Student: The target is a repressor from Candidatus Kaiserbacteria, possibly just one domain of it.

Target sequence: MKDTKKNRKWIKRRLYALHEQKYVSVHDENYSLSEIGQRLIEENKLWSLSIPKPEKWDGQWHVVVFDIPKQKAHVRISFVRMLQNLGFVYYQRSVWIHRHPCEDEVREIALFHDILPFVSFIKAVHVDGSHILRKHFEDS

Starting binder: MDDDEILPEFIENLSVRFTIPKGDSKDILKLFKITSENELKKLKKKYGDSEEYKKYKKLFDDFLEAVSKYLQ

Structure prediction before any mutation:
């Protein structure tokens, strides 16, 4: 790195920013990973998940159904955004559909949000509107 | 300046001896990577692919490389 005085100041601000965001704890100039920092790392891993597209579709729709309690409403928003990031399609209230096997990915997301007991998985050989679903996954 | 290299002074600043178990060094590096990528996204929105953005990107890349070598 060039311009060592400017770079040193910038690096020090980066460390203070992590502490201000509570991602690290500082004690006697010692830095440690906080619980909030651990959650950021885990969350980042979940956003990087992807669902493998098999060479041949198995003919089954993978349906996720959930009934998340009111007191976990903020978790619901994050959970749905992560389903959208995986390519799930909205079917109806609290029912989301994917063309490809996705249970492991969804379970990991649900565990992170502490909502797994409120999430159910269904494999369906038919759903109403399947032609629209097929078109959606063909175009993506 | 005698010490144009940031490494000794950078190590001194980071040698706030992380009293973290050895496994946490890898997690701290991930934390720097995640937060740096987020900041670079904000800077790209603000400056586009300008020369100013490119300077910030190099600064972040050099920082992450130095931290990675230090934390191993």
């Amino acid at each position: 790195m060039k311009d060592t005085k400017k770079n040193r100041k910038w690096i020090k601000r980066r460390l203070y920013a992590l502490h201000e965001q509570k991602y690290v704890s500082v004690h006697d100039e010692n830095y440690s990973l906080s619980e909030i920092g651990q959650r950021l790392i885990e969350e980042n891993k979940l956003w990087s998940l992807s669902i493998p597209k098999p060479e041949k579709w198995d003919g089954q729709w993978h349906v996720v159904v959930f009934d998340i309690p009111k007191q976990k409403a903020h978790v619901r928003i994050s959970f749905v955004r992560m389903l959208q990031n995986l390519g799930f399609v909205y079917y109806q209230r609290s029912v989301w559909i994917h063309r490809h096997p996705c249970e492991d990915e969804v379970r990991e997301i649900a565990l992170f949000h502490d909502i797994l007991p409120f999430v159910s998985f269904i494999k369906a050989v038919h759903v109403d509107g399947s032609h629209i679903l097929r078109k959606h996954f063909e175009d993506s | 300046m005698d010490d144009d290299e940031i490494l000794p002074e950078f190590i001194e600043n980071l040698s706030v001896r992380f009293t973290i178990p050895k496994g946490d060094s890898k997690d701290i590096l991930k934390l720097f990577k995640i937060t740096s990528e987020n900041e670079l996204k904000k800077l790209k929105k603000k400056y586009g692919d300008s020369e100013e953005y490119k300077k910030y990107k190099k600064l972040f890349d050099d920082f992450l490389e130095a931290v990675s070598k230090y934390l191993q």

Tutor: All the structures here, and every verdict on whether binding rises, falls or holds, come from computation rather than measurement.

Student: What does p.Asp3Tyr + p.Thr35Tyr do to the binder?

Tutor: Asp3 only grazes target Thr4, while Thr35 hydrogen-bonds to target Arg14 and rests against Leu18 and Tyr23. The variant ranks worse than the start, with no reliable placement on the target. A tyrosine may be too large at 35, though the two mutations cannot be separated.

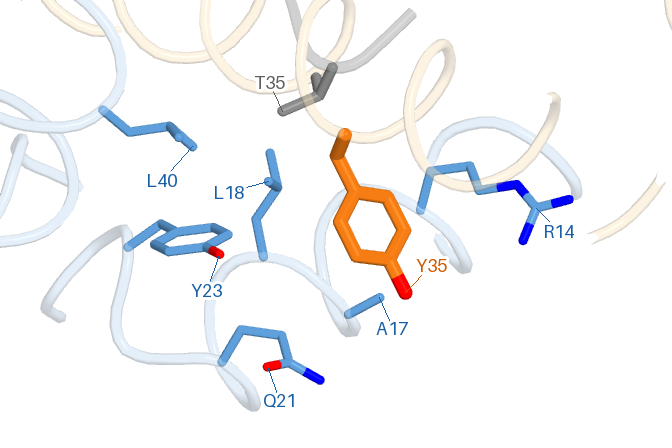
Mutation p.Thr35Tyr near target Arg14, Leu18 and Tyr23, with the old side chain gray, the new one orange and target residues blue. The close-ups each come from a single predicted structure, whose polar contacts are dashed; the text counts only contacts that most of the models share.

Student: And p.Ser36Ala?

Tutor: Ser36, in the binder's second helix, hydrogen-bonds to target Arg14. Alanine comes out behind in the prediction, and the binding position is uncertain. It lacks the hydroxyl, so that bond probably matters.

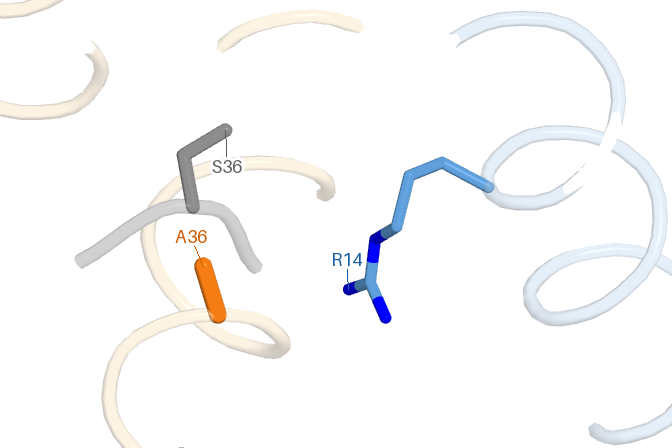
Mutation p.Ser36Ala beside target Arg14.

Student: What about p.Leu31Asn?

Tutor: Leu31, on the same helix, nestles among target Leu18, Tyr23, Leu33, Gly37 and Ile41. Predicted binding is weaker, and no dependable complex emerges. This largely nonpolar pocket likely offers little to an amide that needs hydrogen-bond partners.

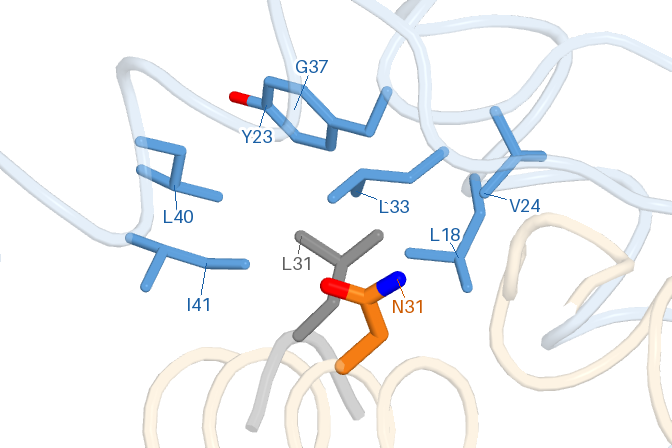
Mutation p.Leu31Asn, overlaid on the earlier pose, among target Leu18, Tyr23, Leu33 and Ile41.

Student: How does p.Asp27Leu + p.Ile34Met fare?

Tutor: Asp27 lies against target Leu33 and Ile41, and Ile34 against target Leu40, Ile41 and Asn44. The pair ranks worse, without a trustworthy pose. Both replacements are hydrophobic, so greasiness alone seems insufficient here.

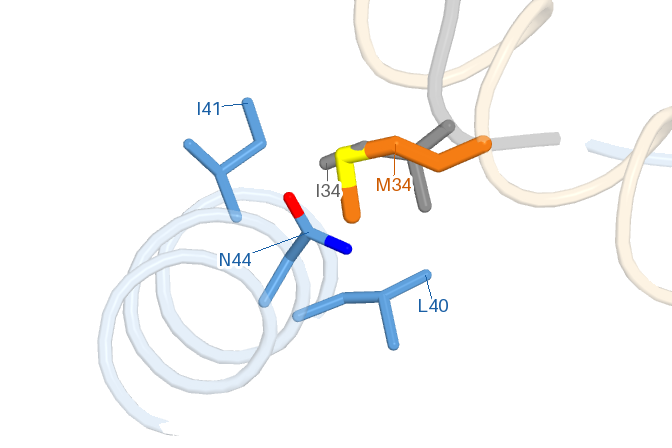
Mutation p.Ile34Met by target Leu40, Ile41 and Asn44.

Student: And p.Asp4Ala + p.Asp27Glu + p.Ile34Thr?

Tutor: This alters the same two sites plus Asp4, which brushes target Met1. It is predicted to bind more weakly, and its placement is unresolved. Threonine keeps isoleucine's branching but offers less nonpolar surface, which may contribute.

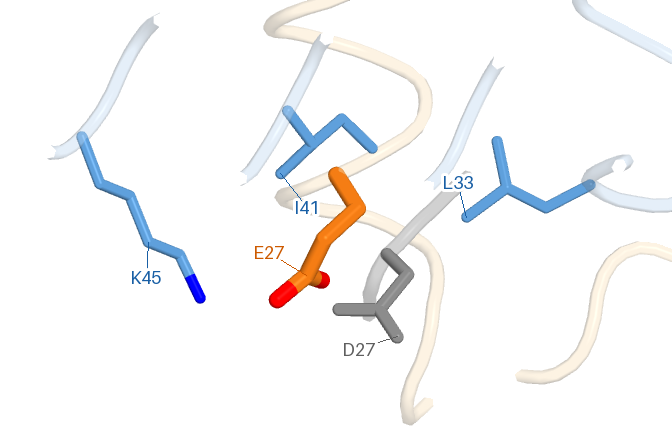
Mutation p.Asp27Glu near target Leu33, Ile41 and Lys45.

Student: What about p.Ile34Phe alone?

Tutor: Ile34 covers the target helix at Leu40, Ile41 and Asn44. Phenylalanine ranks worse, with no convincing docking. This time the position is isolated, and the result suggests that a compact branched chain fits better than a flat ring.

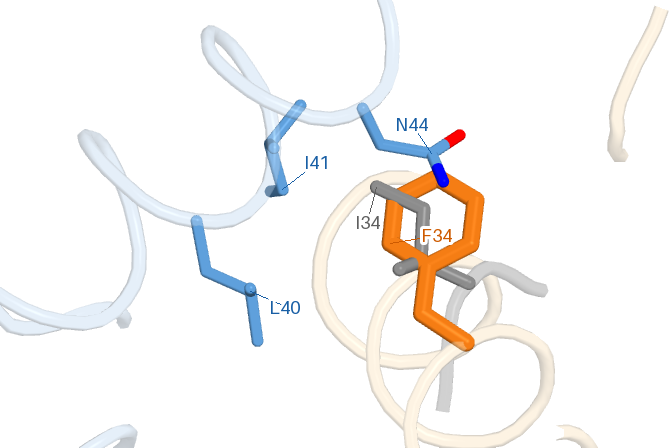
Mutation p.Ile34Phe against target Leu40, Ile41 and Asn44.

Student: How about p.Lys30Glu + p.Leu31Tyr + p.Phe63Leu?

Tutor: Lys30 leans on target Ile41, Leu31 fills its pocket, and Phe63, in the third helix, meets target Trp10 and Ile11. The variant comes out behind in the prediction, its pose in doubt. The charge reversal, a crowded pocket or the lost ring could each be responsible.

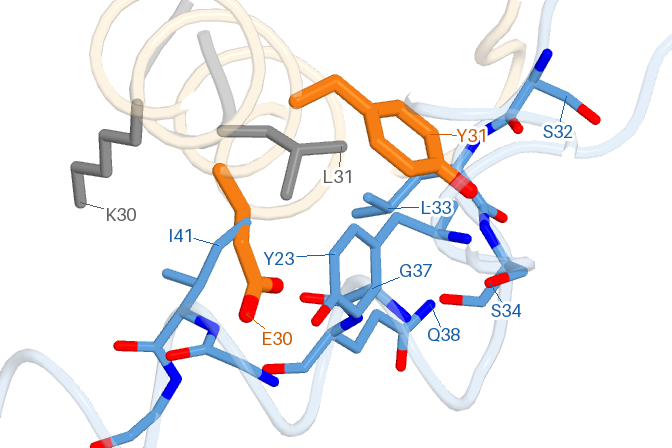
Mutations p.Leu31Tyr and p.Lys30Glu, overlaid on the earlier pose, near target Tyr23, Leu33, Ile41 and Glu42.

Student: And p.Asp27Ile + p.Lys30Leu + p.Leu31Tyr?

Tutor: All three original residues touch target Ile41. Predicted binding is weaker, again with no settled arrangement. Tyrosine at 31 is common to this variant and the previous one, making it a suspect, although it is not isolated.

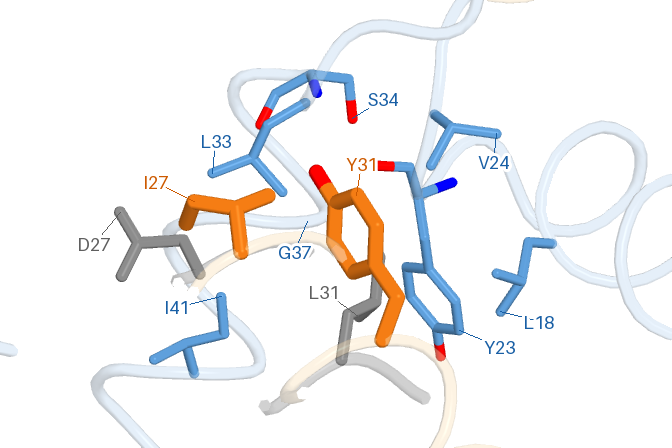
Mutations p.Leu31Tyr and p.Asp27Ile, overlaid on the earlier pose, near target Tyr23, Leu33 and Ile41.

Student: What happens with p.Asp27Ser + p.Leu31Phe + p.Phe32Leu?

Tutor: Asp27 and Leu31 share target Leu33 and Ile41, while Phe32 contacts target Leu15 and Leu18. This ranks worse and cannot be placed with confidence. A ring at 31 may be awkward even without a hydroxyl. The start remains the working design.

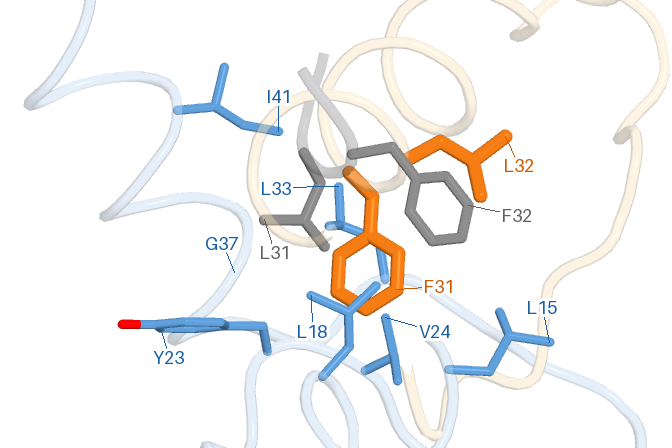
Mutations p.Leu31Phe and p.Phe32Leu, overlaid on the earlier pose, by target Leu15, Leu18 and Tyr23.

Student: What about p.Phe18Leu + p.Tyr56Glu?

Tutor: Phe18, in the first helix, rests on target Tyr31, and Tyr56, in the third, has no consistent target partner. The variant is predicted to bind better and becomes the working design. The pose shifts: binder Leu18 meets target Leu15, and Glu56 forms a hydrogen bond to target Trp10 and a salt bridge with Arg13. Binder Phe32 also reaches target Ile11, and the Thr35 backbone bonds to target Arg14. An acid plausibly suits this basic helix, but the credit belongs to the pair.

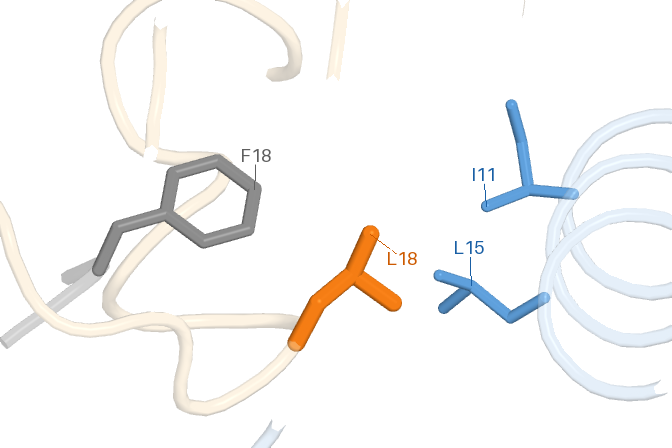
Mutation p.Phe18Leu near target Ile11 and Leu15, with the old binder overlaid on the new pose.

Student: From there, what does p.Leu18Lys + p.Ile28Asn + p.Phe32Leu do?

Tutor: Binder Leu18 touches target Leu15, Ile28 skims target Leu18, Val24, Ser32 and Leu33, and Phe32 spans target Ile11, Arg14, Leu15 and Leu18. The variant ranks worse. Lys18 turns to target Glu29 and Tyr31, bonding to the latter through its backbone, while Asn28 finds no lasting partner. Leu32 loses target Ile11, and binder Thr19 leaves target Asn30. Reduced hydrophobic coverage may outweigh the new bond.

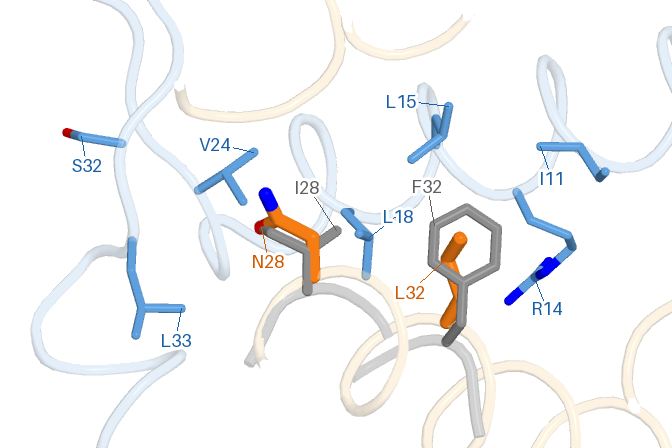
Mutations p.Phe32Leu and p.Ile28Asn near target Ile11, Leu15, Leu18 and Val24.

Student: And p.Asp3Lys + p.Ser36Asp?

Tutor: Asp3 now has no regular target contact, and Ser36 hydrogen-bonds to target Arg14. Predicted binding is weaker. Lys3 stays unengaged, Asp36 makes a salt bridge with Arg14, and binder Leu18 and Ile20 gain target Lys12 and Leu15, respectively. However, the Thr35 backbone bond to target Arg14 and the Glu56 bond to target Trp10 disappear. The salt bridge may come at the expense of its neighbors.

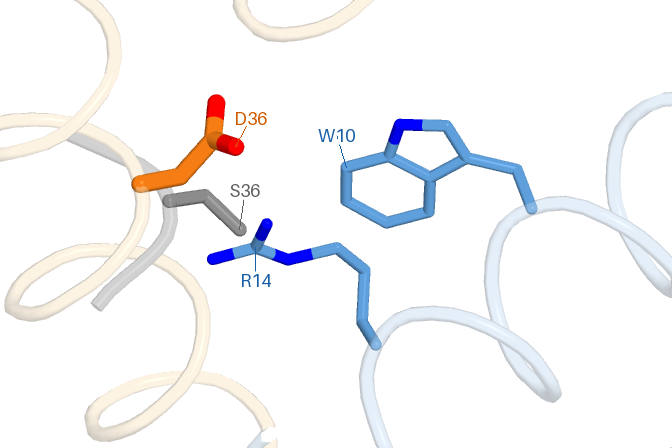
Mutation p.Ser36Asp beside target Trp10 and Arg14.

Student: What about p.Thr19Gly?

Tutor: Thr19, in a binder loop, lies against target Asn30. Glycine ranks about the same and is not kept. It only brushes target Asn30 and Tyr31, so the threonine side chain apparently adds little.

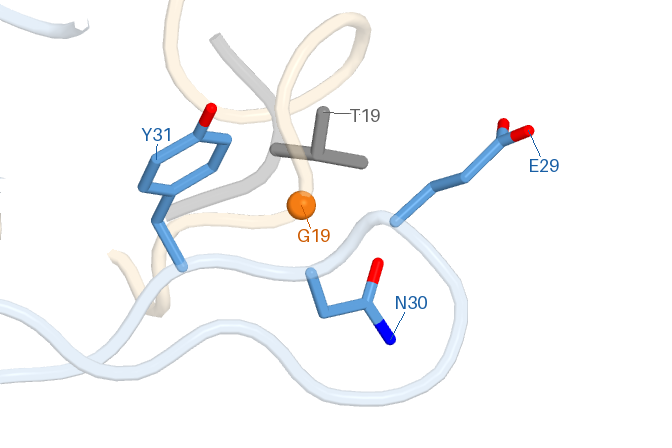
Mutation p.Thr19Gly near target Glu29, Asn30 and Tyr31.

Student: How does p.Phe10Leu + p.Leu31Tyr fare?

Tutor: Phe10 touches target Asp3 and Ile11, and the pocket around Leu31 now includes target Leu40. The variant comes out far behind in the prediction, with no credible pose. Overfilling the pocket is a likely cause, though losing the ring at 10 may contribute.

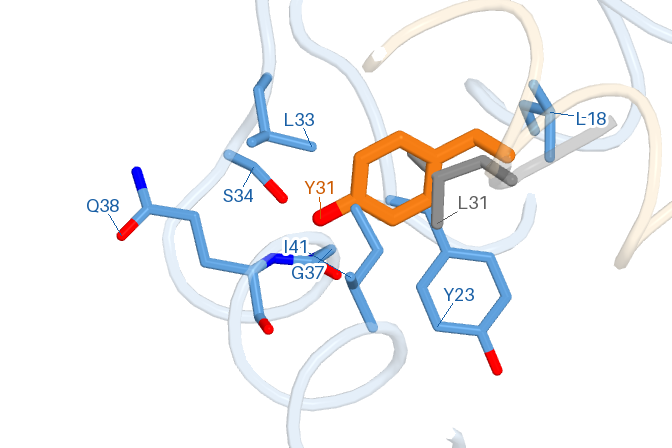
Mutation p.Leu31Tyr, overlaid on the earlier pose, among target Leu18, Tyr23, Leu33 and Ile41.

Student: And p.Phe32Ile?

Tutor: Phe32 sits against target Ile11, Arg14, Leu15 and Leu18. Isoleucine is predicted to bind more tightly and joins the working design. It contacts target Trp10, Arg14 and Leu15, while binder Thr35 loses its hydrogen bonds to Arg14. The branched chain may fit this helix more snugly, but the contacts alone do not explain the gain.

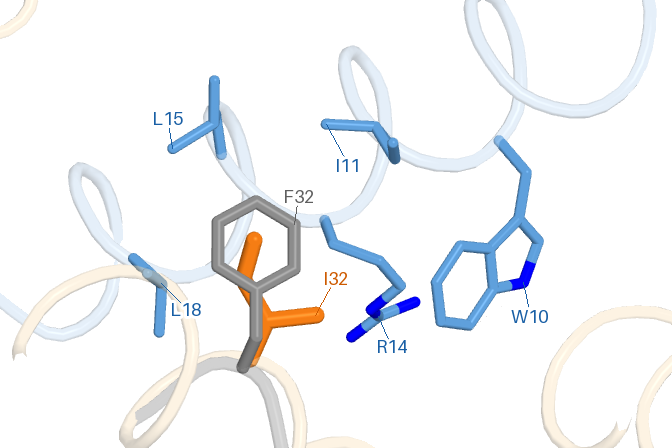
Mutation p.Phe32Ile by target Trp10, Arg14 and Leu15.

Student: What about p.Leu31Trp + p.Glu56Val + p.Leu59Glu?

Tutor: Leu31 occupies the pocket, Glu56 bonds to target Trp10 and Arg13, and Leu59 rests on target Lys6 and Trp10. Predicted binding is much weaker, and the complex is poorly defined. Both patches are probably disturbed, one by bulk and the other by losing polar bonds and nonpolar cover.

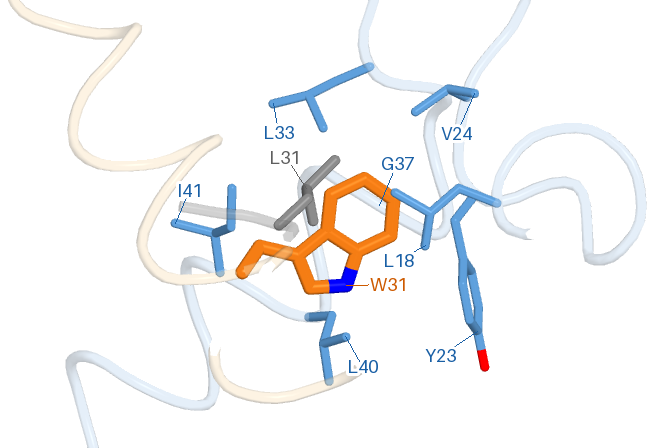
Mutation p.Leu31Trp among target Leu18, Tyr23, Leu33 and Ile41.

Student: And p.Thr19Gly + p.Asp27Ser + p.Leu59Phe?

Tutor: Thr19 now touches target Asn30, bonds to the backbone of Glu29 and pairs backbone to backbone with Tyr31. Asp27 meets target Leu33 and Ile41, and Leu59 meets target Lys6 and Trp10. The variant ranks better and becomes the working design. Gly19 retains the Tyr31 bond, Ser27 keeps Leu33, and binder Lys30 picks up Ile41. Phe59 has the same partners as leucine. Its ring may cover Trp10 better, or removing a charge beside Leu33 may help. Glycine alone made little difference earlier, which points tentatively to the other two mutations.

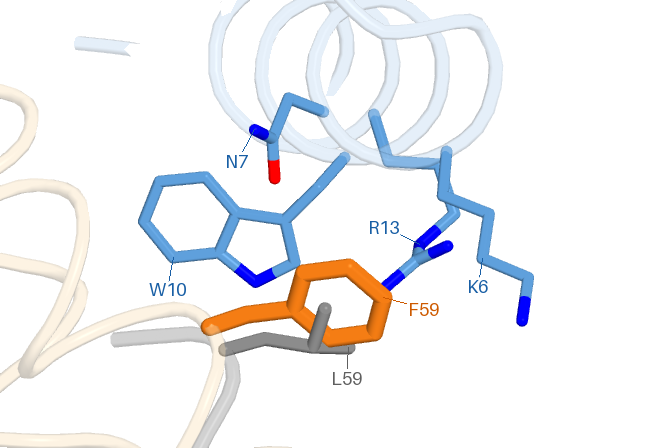
Mutation p.Leu59Phe near target Lys6, Asn7, Trp10 and Arg13.

Student: What does p.Ile6Lys do?

Tutor: Binder Ile6 has no persistent target contact at this stage. Predicted binding is essentially unchanged, and the mutation is not kept. Lysine also stays clear, which probably explains the tolerance, although binder Phe10 gains contact with target Ile11.

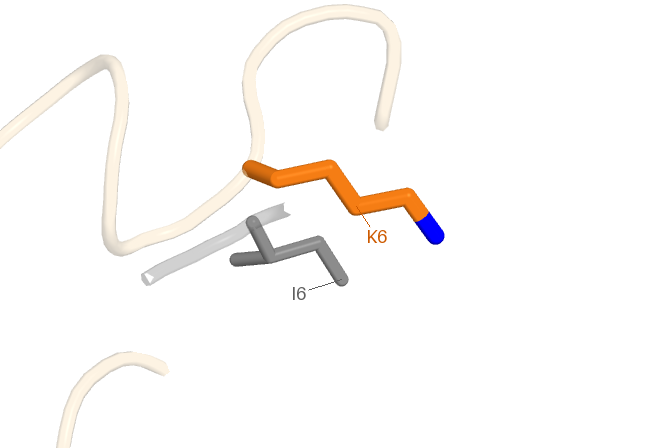
Mutation p.Ile6Lys, with the old binder overlaid on the new pose and no target residue close enough to draw.

Student: And p.Ile32Arg + p.Ile34Ala?

Tutor: Ile32 contacts target Trp10, Arg14 and Leu15, and Ile34 contacts target Leu40, Ile41 and Asn44. The variant ranks far worse and has no reliable docking. Arginine would bring positive charge near Arg14, and alanine would strip away hydrophobic surface, so either could be costly.

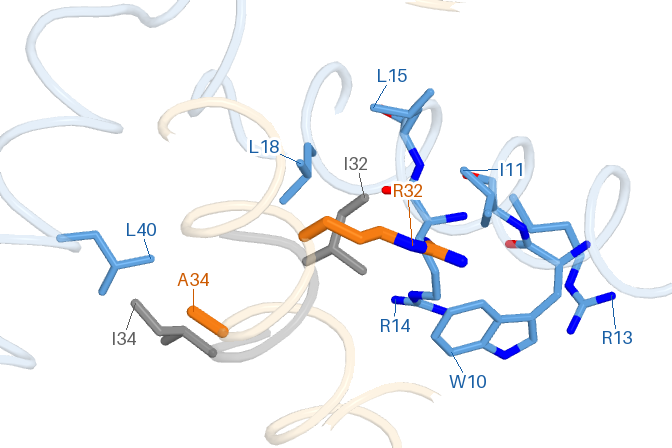
Mutations p.Ile32Arg and p.Ile34Ala, overlaid on the earlier pose, near target Trp10, Arg14, Leu15 and Leu40.

Student: Which design is best overall?

Tutor: The one carrying p.Phe18Leu + p.Thr19Gly + p.Asp27Ser + p.Phe32Ile + p.Tyr56Glu + p.Leu59Phe. It ranks far better than the start, and its interface is predicted with confidence.

Final binder: MDDDEILPEFIENLSVRLGIPKGDSKSILKLIKITSENELKKLKKKYGDSEEYKKEKKFFDDFLEAVSKYLQ

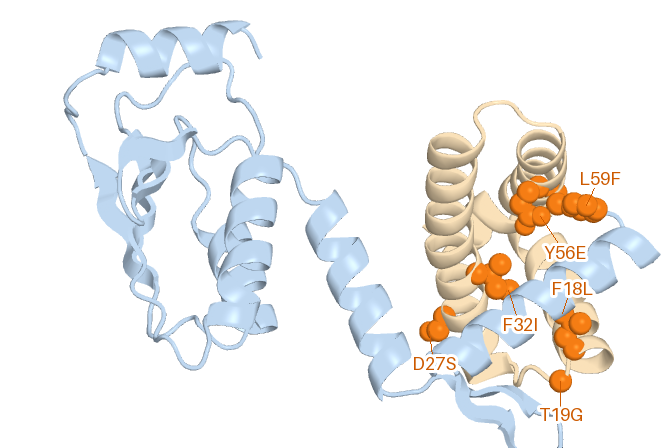
The final complex, with the target pale blue, the binder pale orange and side chains that differ from the start as orange spheres.

Student: So what does this target want from a binder?

Tutor: The predictions favor branched hydrophobic side chains on the second helix: Leu31 in the pocket between target Leu18, Tyr23, Leu33 and Ile41, Ile32 against target Trp10 and Leu15, and Ile34 over target Leu40 and Ile41. Ser36 supplies a small hydroxyl for target Arg14.

On the third helix, the favored design surrounds target Trp10 with Phe59, Phe60 and Phe63, and pairs Glu56 with target Arg13. Binder Leu18 covers target Ile11 and Leu15, and the backbone at 19 bonds to target Tyr31 without needing a side chain. Leu18, Ser27, Glu56 and Phe59 arrived in combinations, so their individual value is less certain.

The predictions argue against asparagine at 31, phenylalanine at 34 and alanine at 36. Judging from combined mutations, it also seems best to avoid aromatic rings at 31, positive charge at 32, and an acid at 36, even though that acid forms a salt bridge.